An antibody meeting this face of the DUF2185 domain-containing protein from Nitrospirota had two different chemistries to satisfy at once. Greasy side chains on neighbouring strands had to be covered by nonpolar surface, while around them lay acidic loops and exposed backbone groups that could be paired with polar or charged partners. Structures and outcomes alike were computed: the effect of each sequence change was inferred from a structure prediction model's view of the interface, and nothing was measured.

Target sequence: MHTWQFKEDRNLAVFCLRSIVKAGAVSLYGSHDSEDGMWQFLDGTEPTEPNAMIISLGEVVDLDPTVVELAGLPPGWYTMRSSRNDEWVFRKTERAGA

Starting antibody, heavy then light variable domain: VH: DVHLQESGPGLVKPSQSLSLTCYVTGYSITSRRFWTWIRQFPGNKLEWMGYIFKIGIAFYNPSLKNRISITRDTSKNQFFLKLNSVTAEDTASYYCAAGRYERAFTPYYWGQGTTLTVSS VL: QIVLTQSPAIMSASPGEKVTLTCSASSTVSNAFFYWYQQKPGSSPKLWIYSTDELDSGVPARFSGSGSGTSYSLTISSLEAEDGASYFCHQLSGNVTTFGGGTKLEIK

Backbone model:
Amino acid sequence: MHTWQFKEDRNLAVFCLRSIVKAGAVSLYGSHDSEDGMWQFLDGTEPTEPNAMIISLGEVVDLDPTVVELAGLPPGWYTMRSSRNDEWVFRKTERAGA
Amino acid sequence: DVHLQESGPGLVKPSQSLSLTCYVTGYSITSRRFWTWIRQFPGNKLEWMGYIFKIGIAFYNPSLKNRISITRDTSKNQFFLKLNSVTAEDTASYYCAAGRYERAFTPYYWGQGTTLTVSS
Amino acid sequence: QIVLTQSPAIMSASPGEKVTLTCSASSTVSNAFFYWYQQKPGSSPKLWIYSTDELDSGVPARFSGSGSGTSYSLTISSLEAEDGASYFCHQLSGNVTTFGGGTKLEIK
Repeated sequence: MHTWQFKEDRNLAVFCLRSIVKAGAVSLYGSHDSEDGMWQFLDGTEPTEPNAMIISLGEVVDLDPTVVELAGLPPGWYTMRSSRNDEWVFRKTERAGA
Repeated sequence: DVHLQESGPGLVKPSQSLSLTCYVTGYSITSRRFWTWIRQFPGNKLEWMGYIFKIGIAFYNPSLKNRISITRDTSKNQFFLKLNSVTAEDTASYYCAAGRYERAFTPYYWGQGTTLTVSS
Repeated sequence: QIVLTQSPAIMSASPGEKVTLTCSASSTVSNAFFYWYQQKPGSSPKLWIYSTDELDSGVPARFSGSGSGTSYSLTISSLEAEDGASYFCHQLSGNVTTFGGGTKLEIK
């Protein structure tokens, strides 16, 4: 086990997908919401009621250790990669004005 | 602080629909939390009914699927419960509640509850 | 859907006693998503312990949580009169949450 690098606790609830959690799909997208601090880890498809899955941050990292590379993703940012072998690209989420 | 208050008709006849409103103050319902309905039966048993996330995804108790709907109206800062085809077994106190992200996906801020009776 | 069983439904104890409340799950639940609620008559439930053993803000240190898998406990090391309440276990699994039937703790 490597050093935990997230500021959040392992027990934090996050959004993931059944395909990643149950079927070995690769995490290709991550986001860290600016308003509620929510983390999402997705395979490039949109979450929907049948495919979205609530899991702990610790469980996501256990399933895919490359997710620890996202620990520095600021609130209000997202990241993407094209495949397991590509590097993560960090981008700021454009904020809707109030 | 987040403040929640339930409002509903108090009495509903069997086979009709139950509709409840949750009034939210101190926070926007388009915010960072999930919003949920829980009911408590006579005899104190608690039952989670469903929750809705900020992005519109809802998860429902499988025992209520096909007769429950949770919706929201952001312009009024309210969210709603609709339960169809009610029976006397739906008599309960109904709570609306909100999550606190740091406490996982568990109801944290609760309304006072409103009693709803299903009777002829 | 996971069934949480709390027994007994009613328990009596005196101030100063150590009290342990138990909750059994019909299948394995995650420690991250296991909770306890306290409810007093006329009030809504309050989160008491989250993630198995983390006390919510303002919960007295005499409370503790423990367990894993299918067996969980809430312990009060030295009971006080204000601890009389109903206690419910609660869990999230597969996007579905369930509550236990509760244990009413009465102070003698």

Residues are numbered sequentially along each chain shown, with H: for the heavy chain and L: for the light; unprefixed residues belong to the target. In the starting model, H:Phe53, H:Phe59, H:Phe105, L:Phe33 and L:Leu92 covered the greasy strands around Ile54, and H:Arg32 and H:Lys54 faced the acidic loop at Asp33 to Asp36. This was the first reference; each step changed the reference of the moment.

The first step made one replacement in CDR-H3, H:Ala104→Ser. The variant was predicted to bind better, and it became the reference. Alanine had only grazed Ala13, whereas the serine side chain formed a hydrogen bond to the backbone of Asn11. A small polar group probably suited this exposed backbone better than a methyl group.

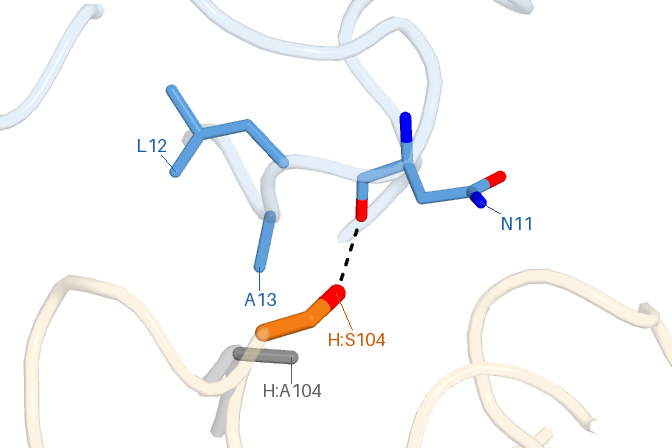
Close-up of H:Ala104→Ser, old side chain gray and new one orange, with target Asn11, Leu12 and Ala13 in blue. These views use one predicted model apiece and draw its polar contacts as dashes; the text counts only contacts that most of the models share.

The next step combined H:Ala58→Gly and H:Phe59→Leu in CDR-H2 with L:Ser51→Gly in CDR-L2. Predicted affinity fell, and the reference stood. H:Phe59 had packed against Glu49, Ala52 and Ile54; leucine kept Glu49 and Ile54 but not Ala52. L:Gly51 lost most of serine's contact with Asn11, while residue 58 lay close to Glu49 either way. Reduced side-chain coverage may have contributed, though the three effects cannot be separated.

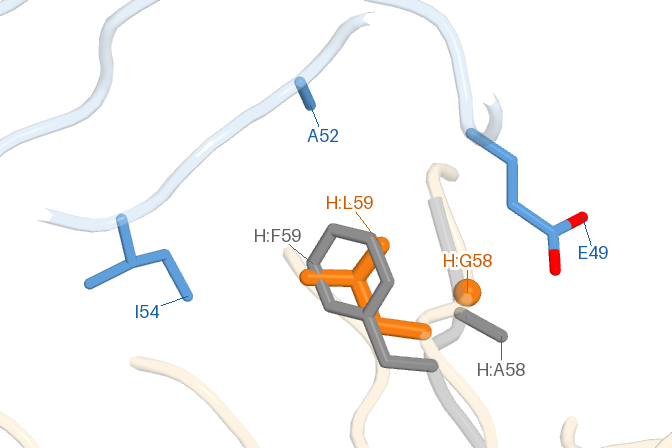
Close-up of H:Phe59→Leu and H:Ala58→Gly beside target Glu49, Ala52 and Ile54.

H:Phe59→Asn was then tested alone. This variant was predicted to bind far more weakly, so it was not kept. Asparagine retained only a marginal contact with Glu49, and H:Tyr101, at a distance, lost its hydrogen bond to Glu8 and its packing on Leu12. A short polar side chain was probably a poor substitute for a large aromatic one over this partly greasy patch.

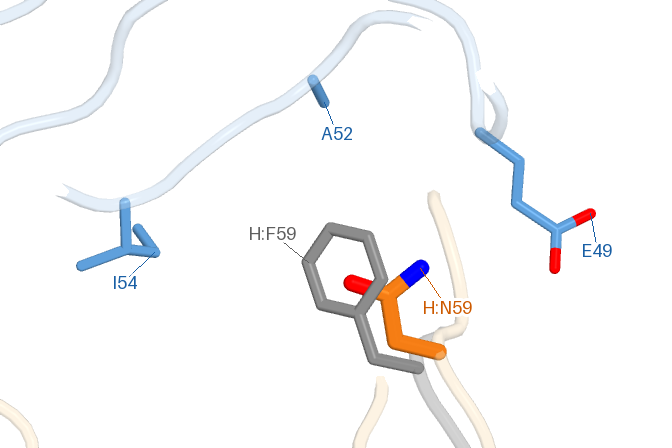
Close-up of H:Phe59→Asn beside target Glu49, Ala52 and Ile54.

Another step joined H:Phe59→Tyr, H:Phe105→Met in CDR-H3 and L:Asn95→Lys in CDR-L3. The modelled interface deteriorated severely, and the reference was retained. In it, H:Phe59 and H:Phe105 packed on the greasy strands, and the side chain of L:Asn95 hydrogen-bonded to the backbone of Ala52 and Ile54. The variant's placement on the target was too uncertain for its contacts to be read, so they cannot say which replacement did the harm.

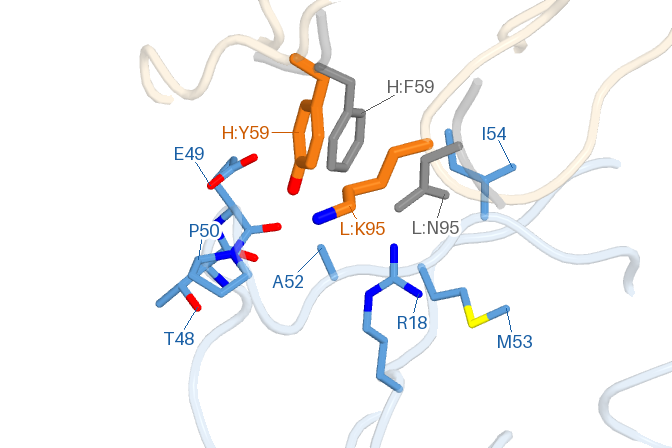
Close-up of L:Asn95→Lys and H:Phe59→Tyr, laid onto the earlier design's pose, with target Arg18, Thr48, Glu49, Pro50, Ala52, Met53 and Ile54.

H:Lys54→Asn, in CDR-H2, came next by itself. Predicted affinity was essentially unchanged, and the reference kept its lysine. The salt bridge between H:Lys54 and Glu35 disappeared, asparagine made no steady contact in its place, and H:Tyr101 lost its hydrogen bond to Glu8. The lost charge pair may have been worth little here.

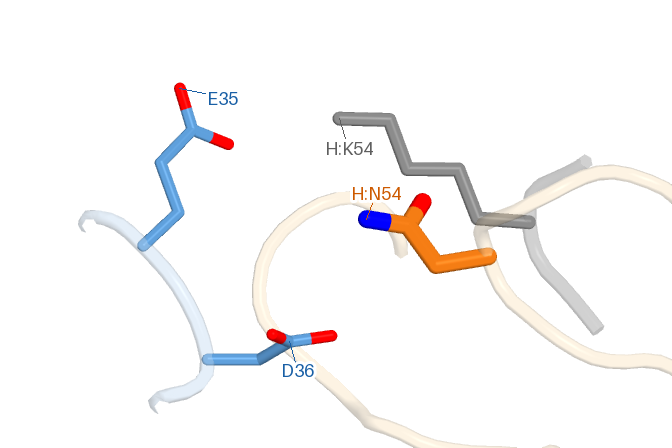
Close-up of H:Lys54→Asn beside target Glu35 and Asp36.

Three replacements followed together: H:Arg32→Phe in CDR-H1, H:Ile57→Leu in CDR-H2 and L:Asn95→Thr in CDR-L3. The combination was predicted to bind more tightly, and all three were carried into the new reference. There were losses: the salt bridge from H:Arg32 to Asp33, and the hydrogen bonds from L:Asn95 to the strand backbone. In return, H:Leu57 packed on Phe15 as well as Pro47 and Thr48, H:Arg33 hydrogen-bonded to the backbone of Ala13, and both H:Arg33 and H:Phe53 packed on Met38. Greater nonpolar contact may have outweighed the lost polar bonds, but no single replacement can take the credit.

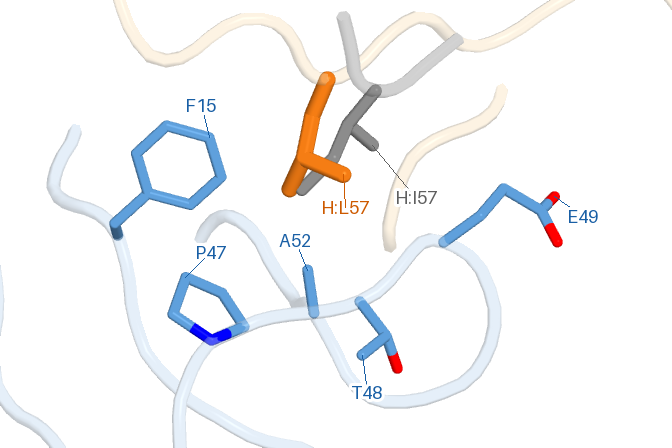
Close-up of H:Ile57→Leu beside target Phe15, Pro47, Thr48, Glu49 and Ala52.

The following step brought in larger side chains: H:Arg33→Tyr, H:Leu57→Tyr and L:Gly94→Trp. The result was predicted to bind far worse and was set aside. H:Tyr33 kept arginine's contacts and added Leu12; H:Tyr57 gained a hydrogen bond to Gln40 but lost Thr48. L:Trp94 packed on Arg18, Lys22 and Met53, yet the backbone hydrogen bond between L:Gly94 and Ile54 was gone. Crowding by the big indole is a possible cause, not an isolated one.

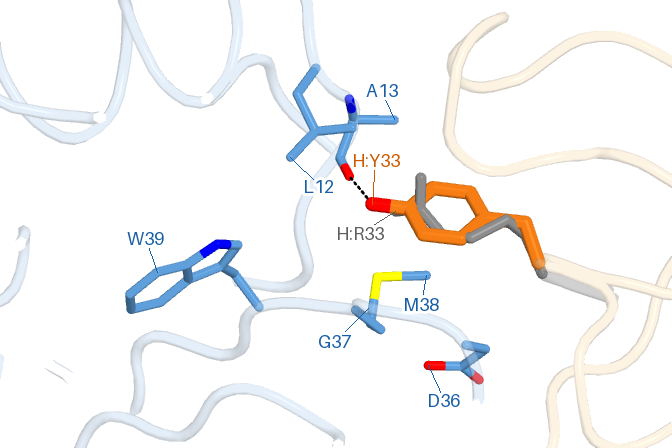
Close-up of H:Arg33→Tyr beside target Leu12, Ala13, Asp36, Gly37, Met38 and Trp39.

H:Ser31→Gly, H:Lys54→Ala and L:Phe33→Ile were tried as a set. Predicted affinity dropped, leaving the reference as it was. H:Ala54 lost the salt bridges to Asp33 and Glu35, and L:Ile33 still packed on Ala13 and Ile55 but gave up Ile54 and Ser56. Residue 31 only skimmed Glu35 and Asp36 before and after. Isoleucine's smaller, non-aromatic side chain may have covered the strands less well, though the lysine's loss came with it.

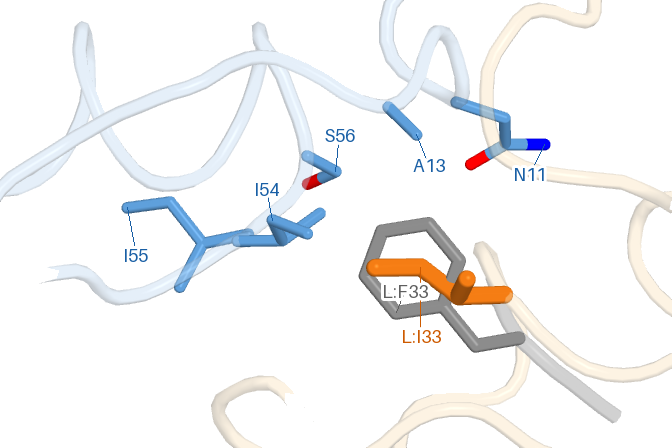
Close-up of L:Phe33→Ile beside target Asn11, Ala13, Ile54, Ile55 and Ser56.

With H:Ser31→Arg alone, the model saw practically no difference, and serine stayed in the reference. Despite its positive charge, arginine touched Glu35 and Asp36 as lightly as serine had. A new salt bridge from H:Lys65 to Glu49 brought no evident gain. This CDR-H1 position was probably too peripheral to matter much.

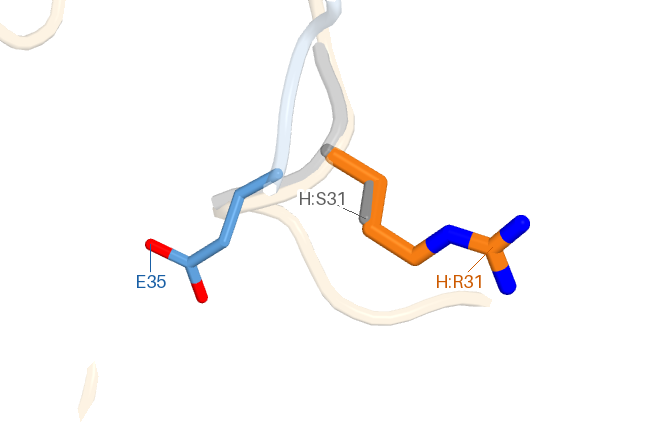
Close-up of H:Ser31→Arg beside target Glu35.

The next set was H:Leu57→Thr, H:Ser104→Tyr and L:Ser51→Thr. It was predicted to bind much more weakly and was dropped. H:Thr57 kept only a slight touch on Pro47, H:Tyr104 lost the hydrogen bond to the Asn11 backbone, and L:Thr51 no longer held Asn11. Contacts were thus lost at all three sites, and threonine's smaller, more polar side chain probably covered less than leucine's.

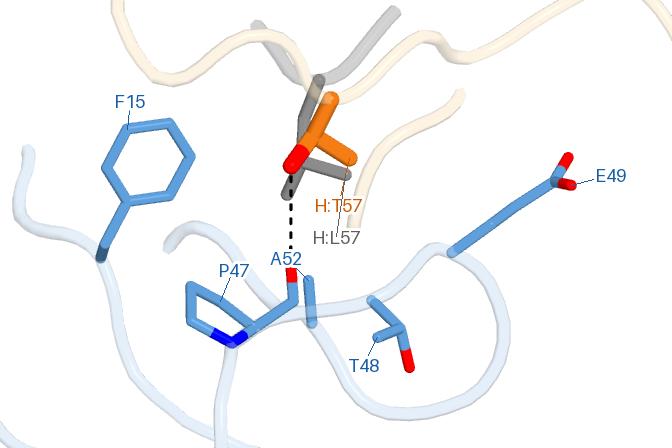
Close-up of H:Leu57→Thr beside target Phe15, Pro47, Thr48, Glu49 and Ala52.

H:Phe32→Tyr, H:Phe59→Ser and L:Ser51→Phe were then combined. The modelled interface was far worse, and the reference remained in place. H:Ser59 barely reached Glu49, where phenylalanine had packed on Phe15, Glu49 and Ala52. H:Tyr32 still only brushed Asp36, and L:Phe51 still packed on Asn11. The loss of the aromatic ring at H:59 is the likeliest contributor, since asparagine there had failed badly on its own.

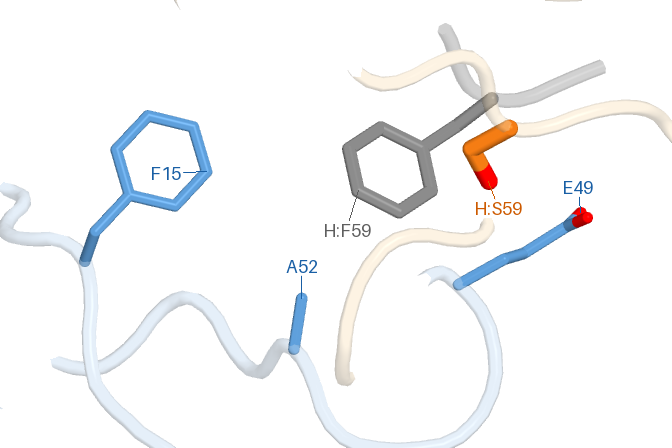
Close-up of H:Phe59→Ser beside target Phe15, Glu49 and Ala52.

A single light-chain replacement came next, L:Leu92→Tyr in CDR-L3. Predicted affinity fell sharply, so leucine was kept. On its own contacts tyrosine looked favourable: it still packed on Ile54 and added a hydrogen bond to that residue's backbone. Nearby, however, the backbone bond between L:Gly94 and Ile54 was lost, as was the packing of H:Leu57 on Phe15. The larger ring may have disturbed its surroundings.

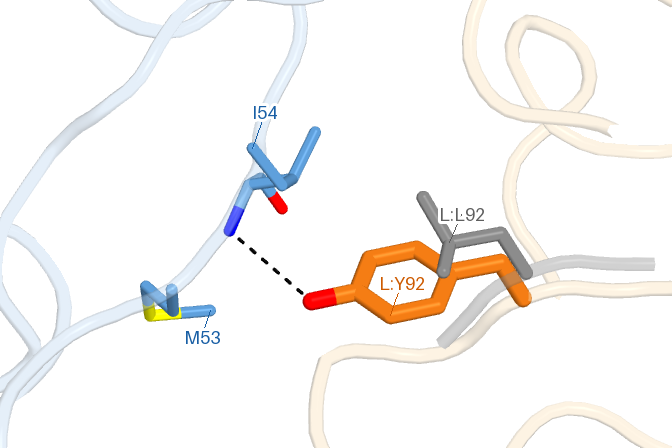
Close-up of L:Leu92→Tyr beside target Met53 and Ile54.

H:Phe32→Leu, H:Tyr101→Asn and L:Phe33→Tyr were introduced together. The variant was predicted to bind far less tightly, and none of the three was kept. H:Tyr101 had hydrogen-bonded to Glu8 and packed on Leu12 and Gly37; asparagine held nothing steadily. L:Tyr33 gained hydrogen bonds to the backbone of Asn11 and Ser56 but lost its packing on Ile54 and Ile55. Less nonpolar contact is a plausible reason, with the shares unresolved.

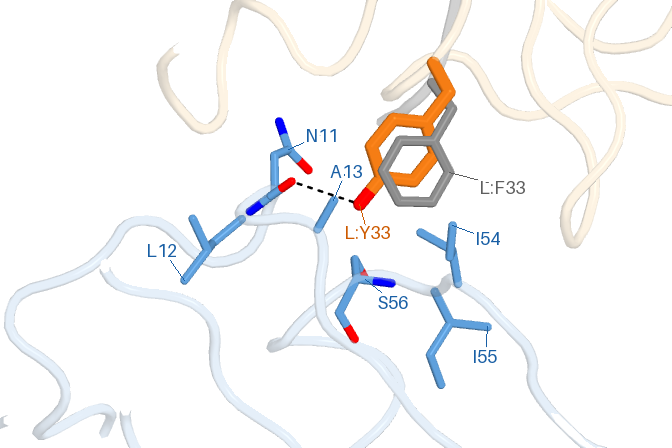
Close-up of L:Phe33→Tyr beside target Asn11, Leu12, Ala13, Ile54, Ile55 and Ser56.

A further step combined H:Arg33→Val, H:Lys54→Asn and H:Tyr101→Val. It was predicted to bind better, and all three entered the reference. H:Val33 gave up arginine's hydrogen bond to the Ala13 backbone but still packed on Asp36 and Met38. H:Val101 lost Glu8 yet kept Leu12 and Gly37, and H:Asn54 exchanged its salt bridges for a hydrogen bond to Asp36. H:Phe105 also gained packing on Ala13 and Phe15. Compact nonpolar side chains may have let the loops settle more closely, but the gain belongs to the set.

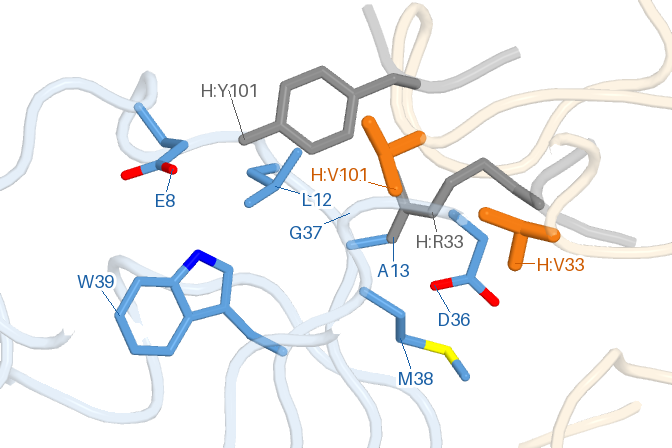
Close-up of H:Tyr101→Val and H:Arg33→Val beside target Glu8, Leu12, Ala13, Asp36, Gly37, Met38 and Trp39.

Then L:Phe34→Leu was made in CDR-L1. Predicted affinity barely moved, and phenylalanine stayed. Neither side chain had a steady contact with the target, which fits the flat result.

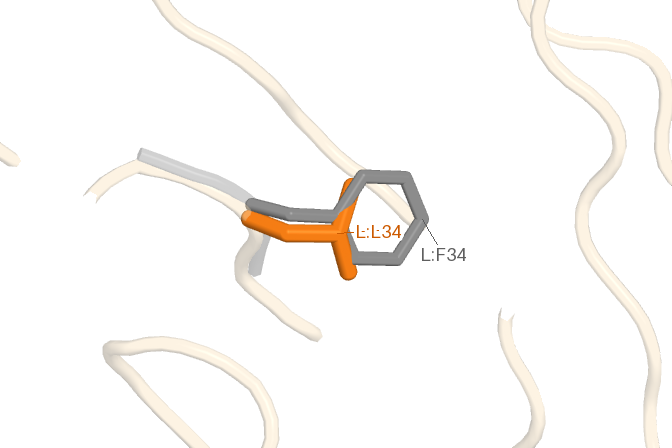
Close-up of L:Phe34→Leu, with no target residue close enough to be drawn.

The best design overall was therefore the reference carrying H:Ala104→Ser, H:Arg32→Phe, H:Ile57→Leu, L:Asn95→Thr, H:Arg33→Val, H:Lys54→Asn and H:Tyr101→Val. It was predicted to bind far better than the starting antibody.

Final antibody, heavy then light variable domain: VH: DVHLQESGPGLVKPSQSLSLTCYVTGYSITSFVFWTWIRQFPGNKLEWMGYIFNIGLAFYNPSLKNRISITRDTSKNQFFLKLNSVTAEDTASYYCAAGRVERSFTPYYWGQGTTLTVSS VL: QIVLTQSPAIMSASPGEKVTLTCSASSTVSNAFFYWYQQKPGSSPKLWIYSTDELDSGVPARFSGSGSGTSYSLTISSLEAEDGASYFCHQLSGTVTTFGGGTKLEIK

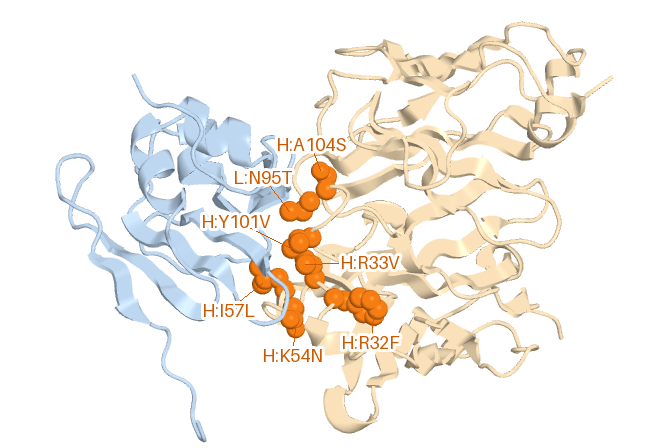
The whole final complex, target pale blue and binder pale orange, with side chains that differ from the start as orange spheres.

For this target, the predictions favored a nonpolar core with a few well-placed polar contacts. H:59 carried the clearest demand: phenylalanine over Phe15, Glu49 and Ala52, with asparagine a severe loss by itself. L:92 favored leucine against Ile54, and tyrosine's extra hydrogen bond did not rescue it. Phenylalanine at L:33 and H:105 covered the same greasy strands; their alternatives failed only in combinations, so those preferences are less certain. Leucine at H:57 and valine at H:33 and H:101 belonged to successful sets, which supports compact nonpolar side chains there without proving each one.

Among the polar positions, serine at H:104 had the firmest support, through its bond to the Asn11 backbone. Glycine at L:94 paired with Ile54 through its backbone, and bulk there is best treated with caution. Facing the acidic loop, more positive charge was not a reliable gain: asparagine could replace H:Lys54 at no predicted cost, and arginine at H:31 added nothing. What the predictions most advised against was putting small polar side chains over the greasy strands, or judging a replacement by its own new bond while ignoring contacts lost nearby.